The target is an isoprenylcysteine carboxylmethyltransferase family protein from Actinomycetes.

Target sequence: MRASVRSTSTRVLLVFPAIVTAEQAAARRRLRLRWTPLLVAGYLAYRLSGKYRLPRAGGPPGMSQGMPEKIVEEGPYALTRNPMYLGHLVFLTGLTLTTRSPLAAGIAGYHLSWFRERVRRDEQRLRDRFGDAYGDYCARVPRWLPGTPAR

Starting nanobody, numbered sequentially along its chain: ELQLVESGGGLVQAGGSLTVSCAASGFTDNIGGSGWSRQAPGKERELVAGIISDGRTKYADTVKGRFTISRDNAKNTLYLQMNSLKPEDTAMYYCARRVLPPDGYPKYEDYWGQGTQVTVSG

All structures and effects on binding described here are computed predictions, not measurements.

## Design 1: Gly104Glu and Asp110Leu

What do Gly104Glu and Asp110Leu do in the binder's CDR3? The modelled interaction gets weaker, so the starting design remains the running best. Originally, the Gly104 backbone hydrogen-bonds to target Arg53, and Asp110 rests against target Pro61. The variant cannot be placed reliably on the target, so its contacts are unknown, and neither mutation can be blamed alone.

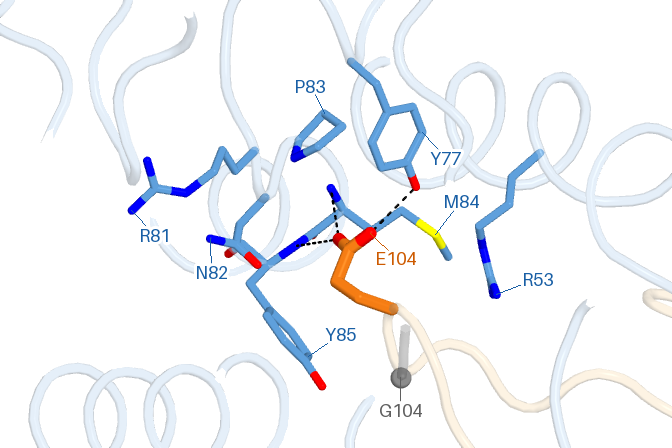
Gly104Glu near target Arg53, Met84 and Tyr85, with the old side chain gray, the new one orange and target residues blue. The close-ups each come from a single predicted structure, whose polar contacts are dashed; the description keeps to bonds found in a majority of the models.

## Design 2: Gly33Arg and Asp110Lys

How does the binder fare with Gly33Arg in CDR1 and Asp110Lys in CDR3? Its modelled interaction becomes much weaker. In the running best, Gly33 grazes target Pro61 and Asp110 lies against it. No dependable pose emerges for the variant, but long, positive side chains may be hard to fit beside this small, nonpolar ring.

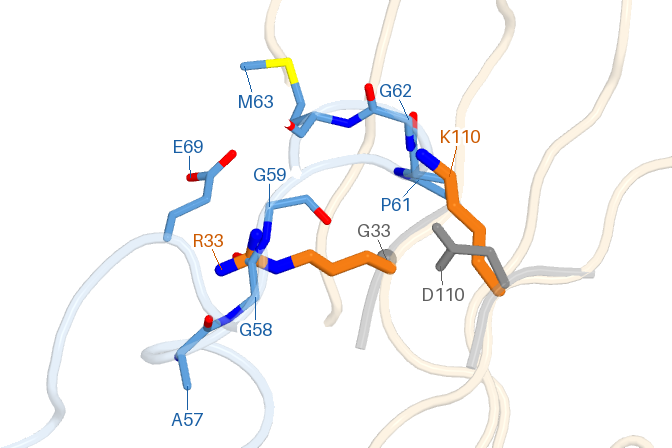
Gly33Arg and Asp110Lys, laid onto the earlier pose, near target Gly59, Pro61 and Glu69.

## Design 3: Gly33Ala

What follows from Gly33Ala alone? The modelled interaction gets stronger, and this design becomes the running best. Where glycine only brushes target Pro61, alanine lightly touches the whole target stretch from Gly58 to Pro61. Its methyl group may fill a small gap or steady CDR1.

Elsewhere, binder Tyr108 gains contact with target Glu69. Binder Arg98 loses hydrogen bonds to target Ser64 and the Pro60 backbone, and binder Pro106 leaves target Met67.

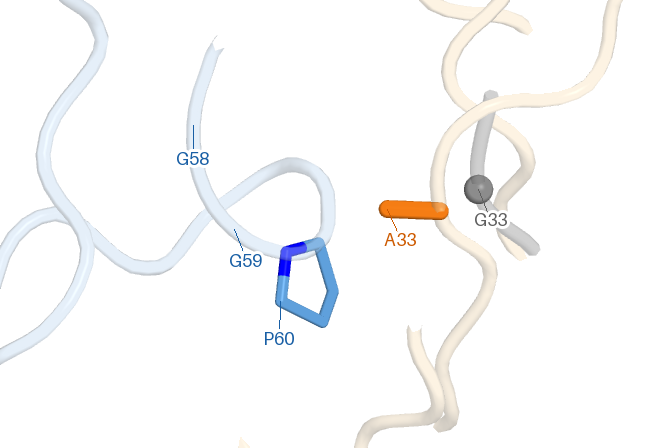
Gly33Ala beside target Gly58, Gly59 and Pro60.

## Design 4: Ala96Trp

What happens with Ala96Trp at the base of CDR3? The modelled interaction is far weaker than in the running best. Ala96 sits directly against target Pro61, and the variant has no trustworthy pose. A likely explanation is that a space suited to a methyl group cannot hold an indole.

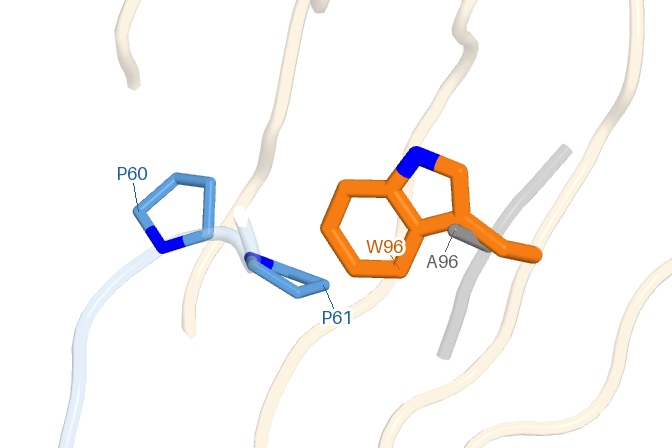
Ala96Trp beside target Pro60 and Pro61.

## Design 5: Ala33Asn and Arg97Tyr

How do Ala33Asn in CDR1 and Arg97Tyr in CDR3 act together? They greatly weaken the modelled interaction. Both original residues lightly touch the target loop at Pro61, while the positions of their replacements are uncertain. Asparagine may be too large or polar at binder position 33, though the tyrosine could also be responsible.

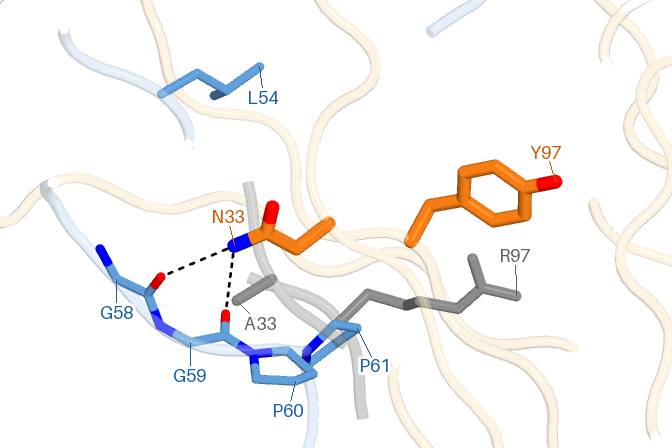
Ala33Asn and Arg97Tyr near target Leu54 and Gly58 to Pro61.

## Design 6: Arg97Lys and Leu100Glu

What comes of Arg97Lys and Leu100Glu, both in CDR3? The modelled interaction weakens. Lys97 keeps arginine's light touch on target Pro61. Leu100 nestles against target Arg53, Leu54 and Ala57, whereas Glu100 keeps Leu54, loses Ala57 and forms a salt bridge with Arg53. The backbone of binder Pro101 also loses its hydrogen bond to that arginine. The new charge pair may not repay these losses and the cost of partly burying a carboxylate.

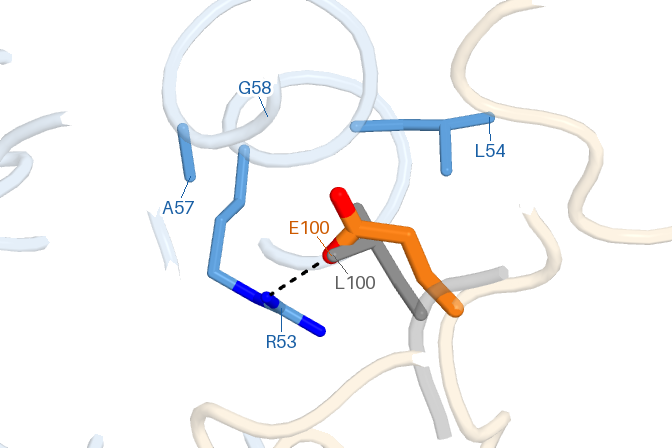
Leu100Glu among target Arg53, Leu54 and Ala57.

## Design 7: Asn30Gly and Arg98Tyr

What is the effect of Asn30Gly in CDR1 with Arg98Tyr in CDR3? A much weaker modelled interaction results. Asn30 only skims target Leu54, but Arg98 hydrogen-bonds to the backbone of target Gly59 and lies against Pro61. That makes the lost arginine the likelier cause, although the variant offers no reliable pose to check.

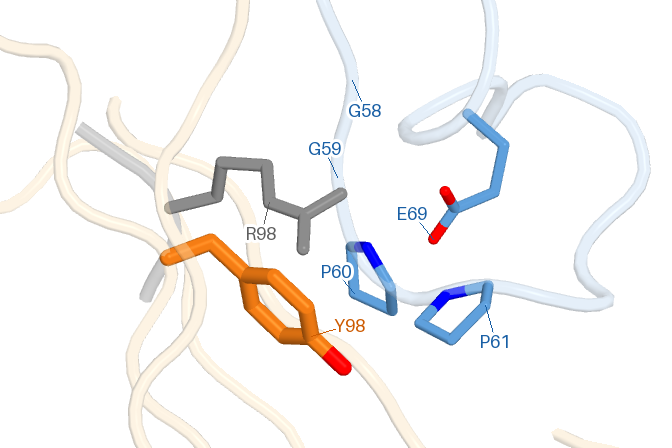
Arg98Tyr near target Gly59, Pro61 and Glu69.

## Design 8: Ile31Asn and Arg56Ser

Where do Ile31Asn in CDR1 and Arg56Ser in CDR2 lead? The modelled interaction weakens sharply. In the running best, Ile31 brushes target Leu54 and Arg56 hydrogen-bonds to the backbone of target Pro55. The new contacts are unresolved, but serine may be too short for that bond, and asparagine may be a poor neighbour for leucine.

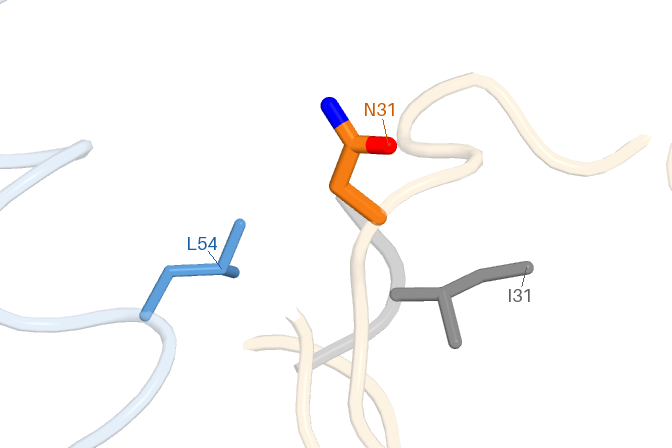
Ile31Asn, laid onto the earlier pose, beside target Leu54.

## Design 9: Ile52Phe

What does Ile52Phe do in CDR2? It makes the modelled interaction weaker. Isoleucine contacts target Pro55 and Met67, while phenylalanine meets target Gly59 and Pro60 instead. Both side chains are hydrophobic, so shape probably matters here, with the branched chain fitting better than the flat ring.

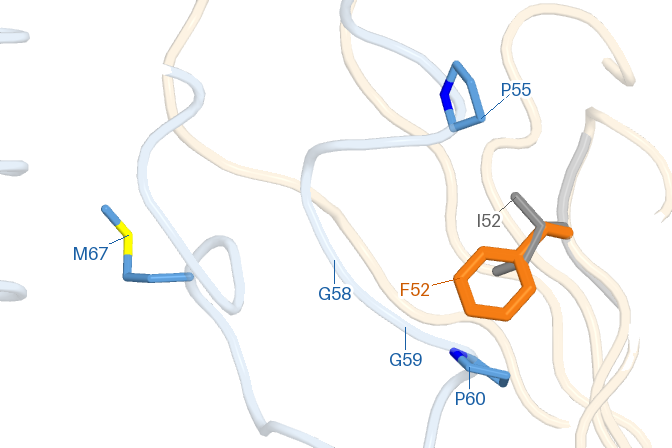
Ile52Phe among target Pro55, Gly59, Pro60 and Met67.

## Design 10: Gly32Tyr

How does Gly32Tyr in CDR1 compare with the running best? The modelled interaction is much weaker. Gly32 makes only glancing contact with target Leu54, and the variant cannot be positioned with confidence. There may be too little room for an aromatic ring at this end of the target helix.

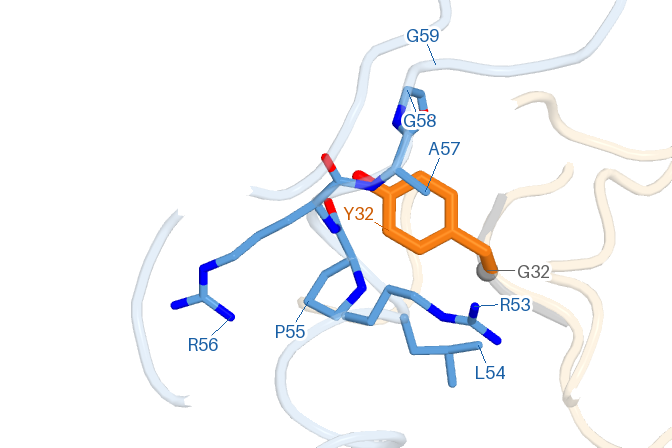
Gly32Tyr, laid onto the earlier pose, beside target Arg53 to Gly59.

## Design 11: Gly104Pro and Tyr108Phe

What happens when CDR3 takes Gly104Pro and Tyr108Phe? The modelled interaction stays about the same, and neither mutation is carried forward. Gly104 lightly touches target Arg53, Met84 and Tyr85, while proline sits against Met84, Tyr85 and His88. Tyr108 contacts target Ala57 and Glu69, while phenylalanine meets Arg53, Leu54, Ala57, Gly58 and Pro68 and shares a backbone hydrogen bond with Gly66.

The pose shifts, bringing binder Ile52 and Lys58 against target Pro60 but breaking the bond from binder Pro101 to target Arg53. Added contacts need not mean stronger predicted binding.

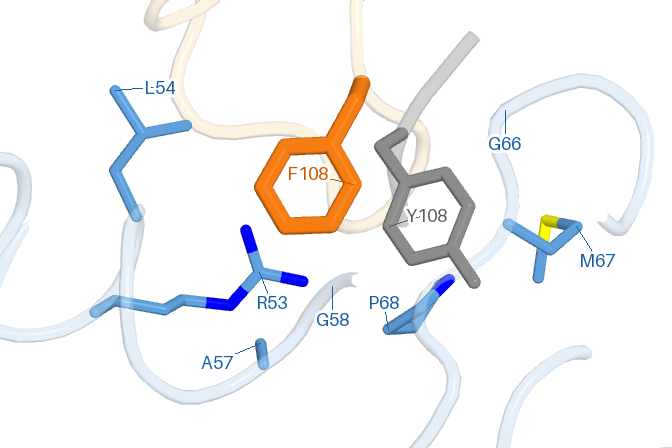
Tyr108Phe near target Arg53, Ala57, Gly66 and Pro68.

## Design 12: Arg98Leu

What does Arg98Leu do on its own? The modelled interaction gets far weaker, with no dependable pose. Leucine might still meet target Pro61, but its side chain cannot replace arginine's hydrogen bond to the target Gly59 backbone. Together with Design 7, this suggests that this CDR3 position needs arginine's flexible reach and hydrogen-bonding tip.

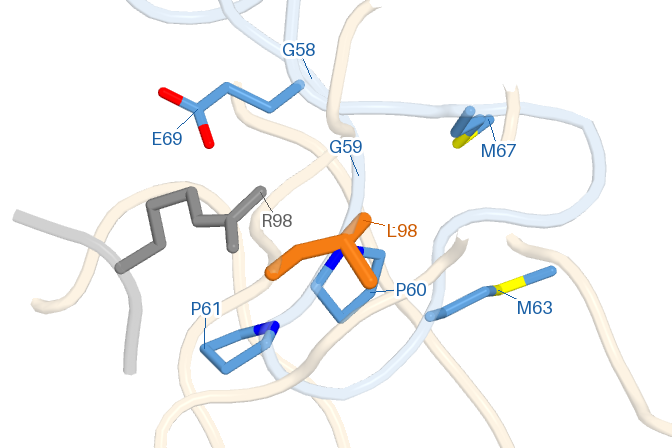
Arg98Leu, laid onto the earlier pose, near target Gly59, Pro60 and Pro61.

## Design 13: Asn30Leu and Tyr105Phe

How do Asn30Leu in CDR1 and Tyr105Phe in CDR3 fare? The pair leaves the modelled interaction much weaker. Asn30 grazes target Leu54, while Tyr105 leans on target Arg118 and hydrogen-bonds through its backbone to target Arg53. The variant's placement is uncertain, and since phenylalanine could in principle do both of tyrosine's jobs, these contacts do not explain the loss.

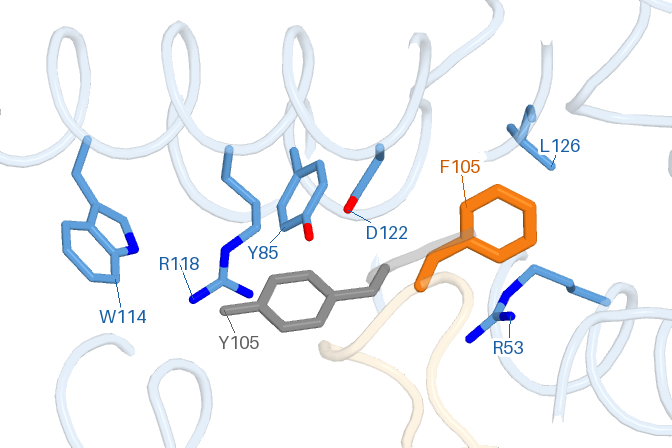
Tyr105Phe near target Arg53, Arg118 and Asp122.

## Design 14: Ser53Met and Arg97Trp

What results from Ser53Met in CDR2 and Arg97Trp in CDR3? The modelled interaction gets weaker. Ser53 rests against target Leu54, and Arg97 just reaches target Pro61. Both replacements add bulk, so crowding is plausible, but there is no reliable pose to show it.

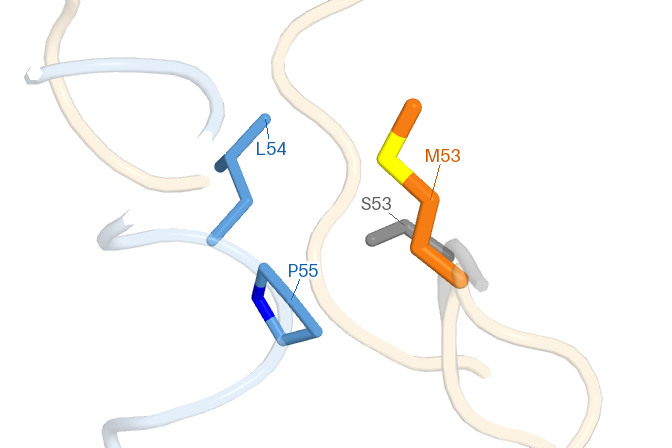
Ser53Met beside target Leu54 and Pro55.

## Design 15: Ser53Phe and Tyr105Lys

What about Ser53Phe in CDR2 with Tyr105Lys in CDR3? Here the modelled interaction weakens greatly, and the new contacts cannot be assigned. Phenylalanine may crowd target Leu54, where serine fits. Lysine replaces a ring lying against target Arg118 with a positive charge that could repel it. Either or both could be responsible.

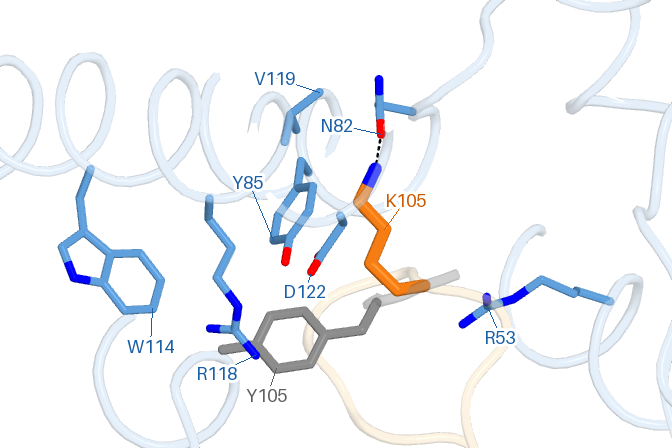
Tyr105Lys near target Arg53, Tyr85, Arg118 and Asp122.

## Design 16: Gly32Ala and Lys58Tyr

What do Gly32Ala in CDR1 and Lys58Tyr in CDR2 do together? They strengthen the modelled interaction and join Gly33Ala in the running best. Ala32 settles against target Leu54, which glycine only brushes. Tyr58 exchanges lysine's contact with target Met67 for Pro60 and Met63, nonpolar partners that suit a ring.

As the pose shifts, binder Phe27 meets target Arg6, binder Ile52 meets target Pro60, and binder Arg98 hydrogen-bonds to the target Ala57 backbone. Binder Pro101 loses its bond to target Arg53, and binder Tyr108 leaves target Glu69. The gain cannot be credited to either mutation alone.

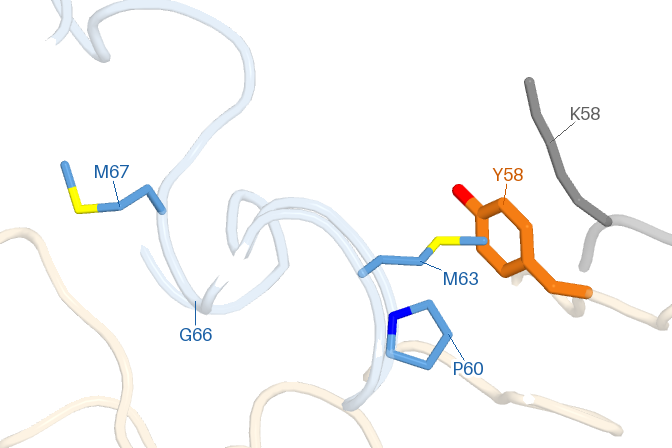
Lys58Tyr near target Pro60, Met63 and Met67.

## Design 17: Pro101Trp and Lys107Phe

How do Pro101Trp and Lys107Phe play out in CDR3? The modelled interaction gets stronger, and both are kept. Pro101 contacts target Val5, whereas tryptophan spreads across Arg2, Val5 and Arg6, and its backbone hydrogen-bonds to target Arg53. Phe107 trades lysine's contact with target Met67 for Arg125, Leu126 and Arg129. Aromatic rings can lie along arginine side chains, and removing lysine may ease repulsion, though the two mutations are not tested separately.

Binder Tyr105 also gains backbone hydrogen bonds to target Arg53 and Tyr85, and binder Leu100 reaches target Ala57. Binder Arg98 loses contact with that alanine, along with hydrogen bonds to the backbone of target Pro60 and Met63.

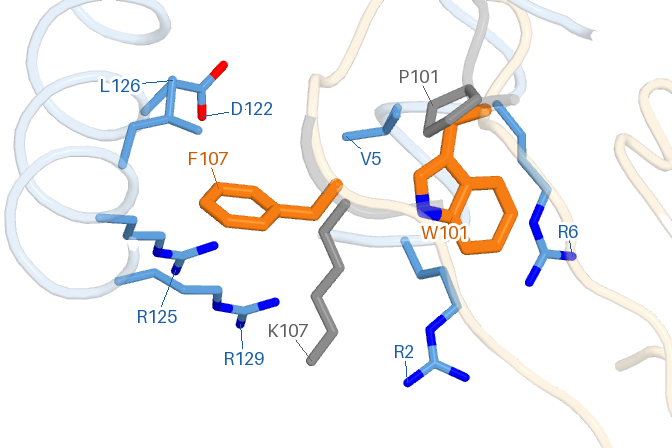
Pro101Trp and Lys107Phe with target Arg2, Val5, Arg6, Arg125, Leu126 and Arg129.

## What the target wants from a binder

The overall best design carries Gly32Ala, Gly33Ala, Lys58Tyr, Pro101Trp and Lys107Phe. Its modelled interaction is much stronger than that of the starting design, and its interface is predicted with moderate confidence.

Its sequence: ELQLVESGGGLVQAGGSLTVSCAASGFTDNIAASGWSRQAPGKERELVAGIISDGRTYYADTVKGRFTISRDNAKNTLYLQMNSLKPEDTAMYYCARRVLWPDGYPFYEDYWGQGTQVTVSG

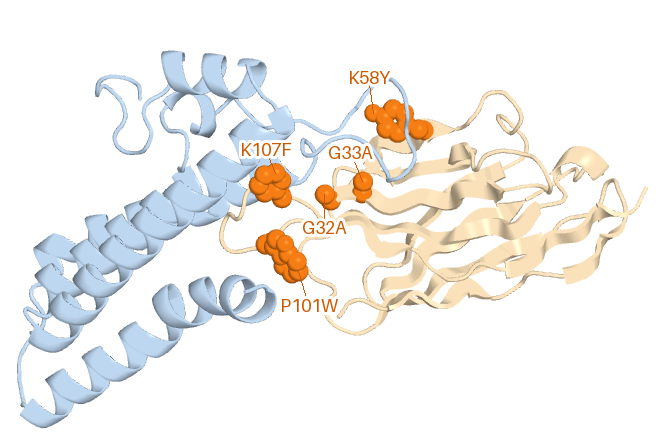
The final complex, with the target pale blue, the binder pale orange and side chains that differ from the start as orange spheres.

The predictions favor a close fit around the target loop from Gly59 to Met63. Binder Arg98 hydrogen-bonds to its backbone and joins Ala96, Asp110 and Trp112 around target Pro61, while binder Leu47 and Tyr58 cover target Met63. Around target Leu54 and Pro55, the favored binder residues are small at 32 and 53 and aliphatic at 52 and 100, with Arg56 supplying a hydrogen bond. Alanine at binder position 33 is the one gain shown by a single mutation.

Against the target's arginine-rich helices, the predictions favor aromatic side chains in CDR3: Trp101 and Phe107, tested as a pair, alongside Tyr105. Binder Asp103 and Glu109 form salt bridges with target Arg118 and Arg2, respectively, and the CDR3 backbone hydrogen-bonds to target Tyr46, Arg53 and Tyr85.

The predictions argue most directly against large rings at binder positions 32, 52 and 96, and against giving up Arg98. Paired mutations add more tentative warnings against residues larger than alanine at 33, bulk at 53, negative charge at 100 or 104, and replacing binder Arg56, Tyr105 or Asp110.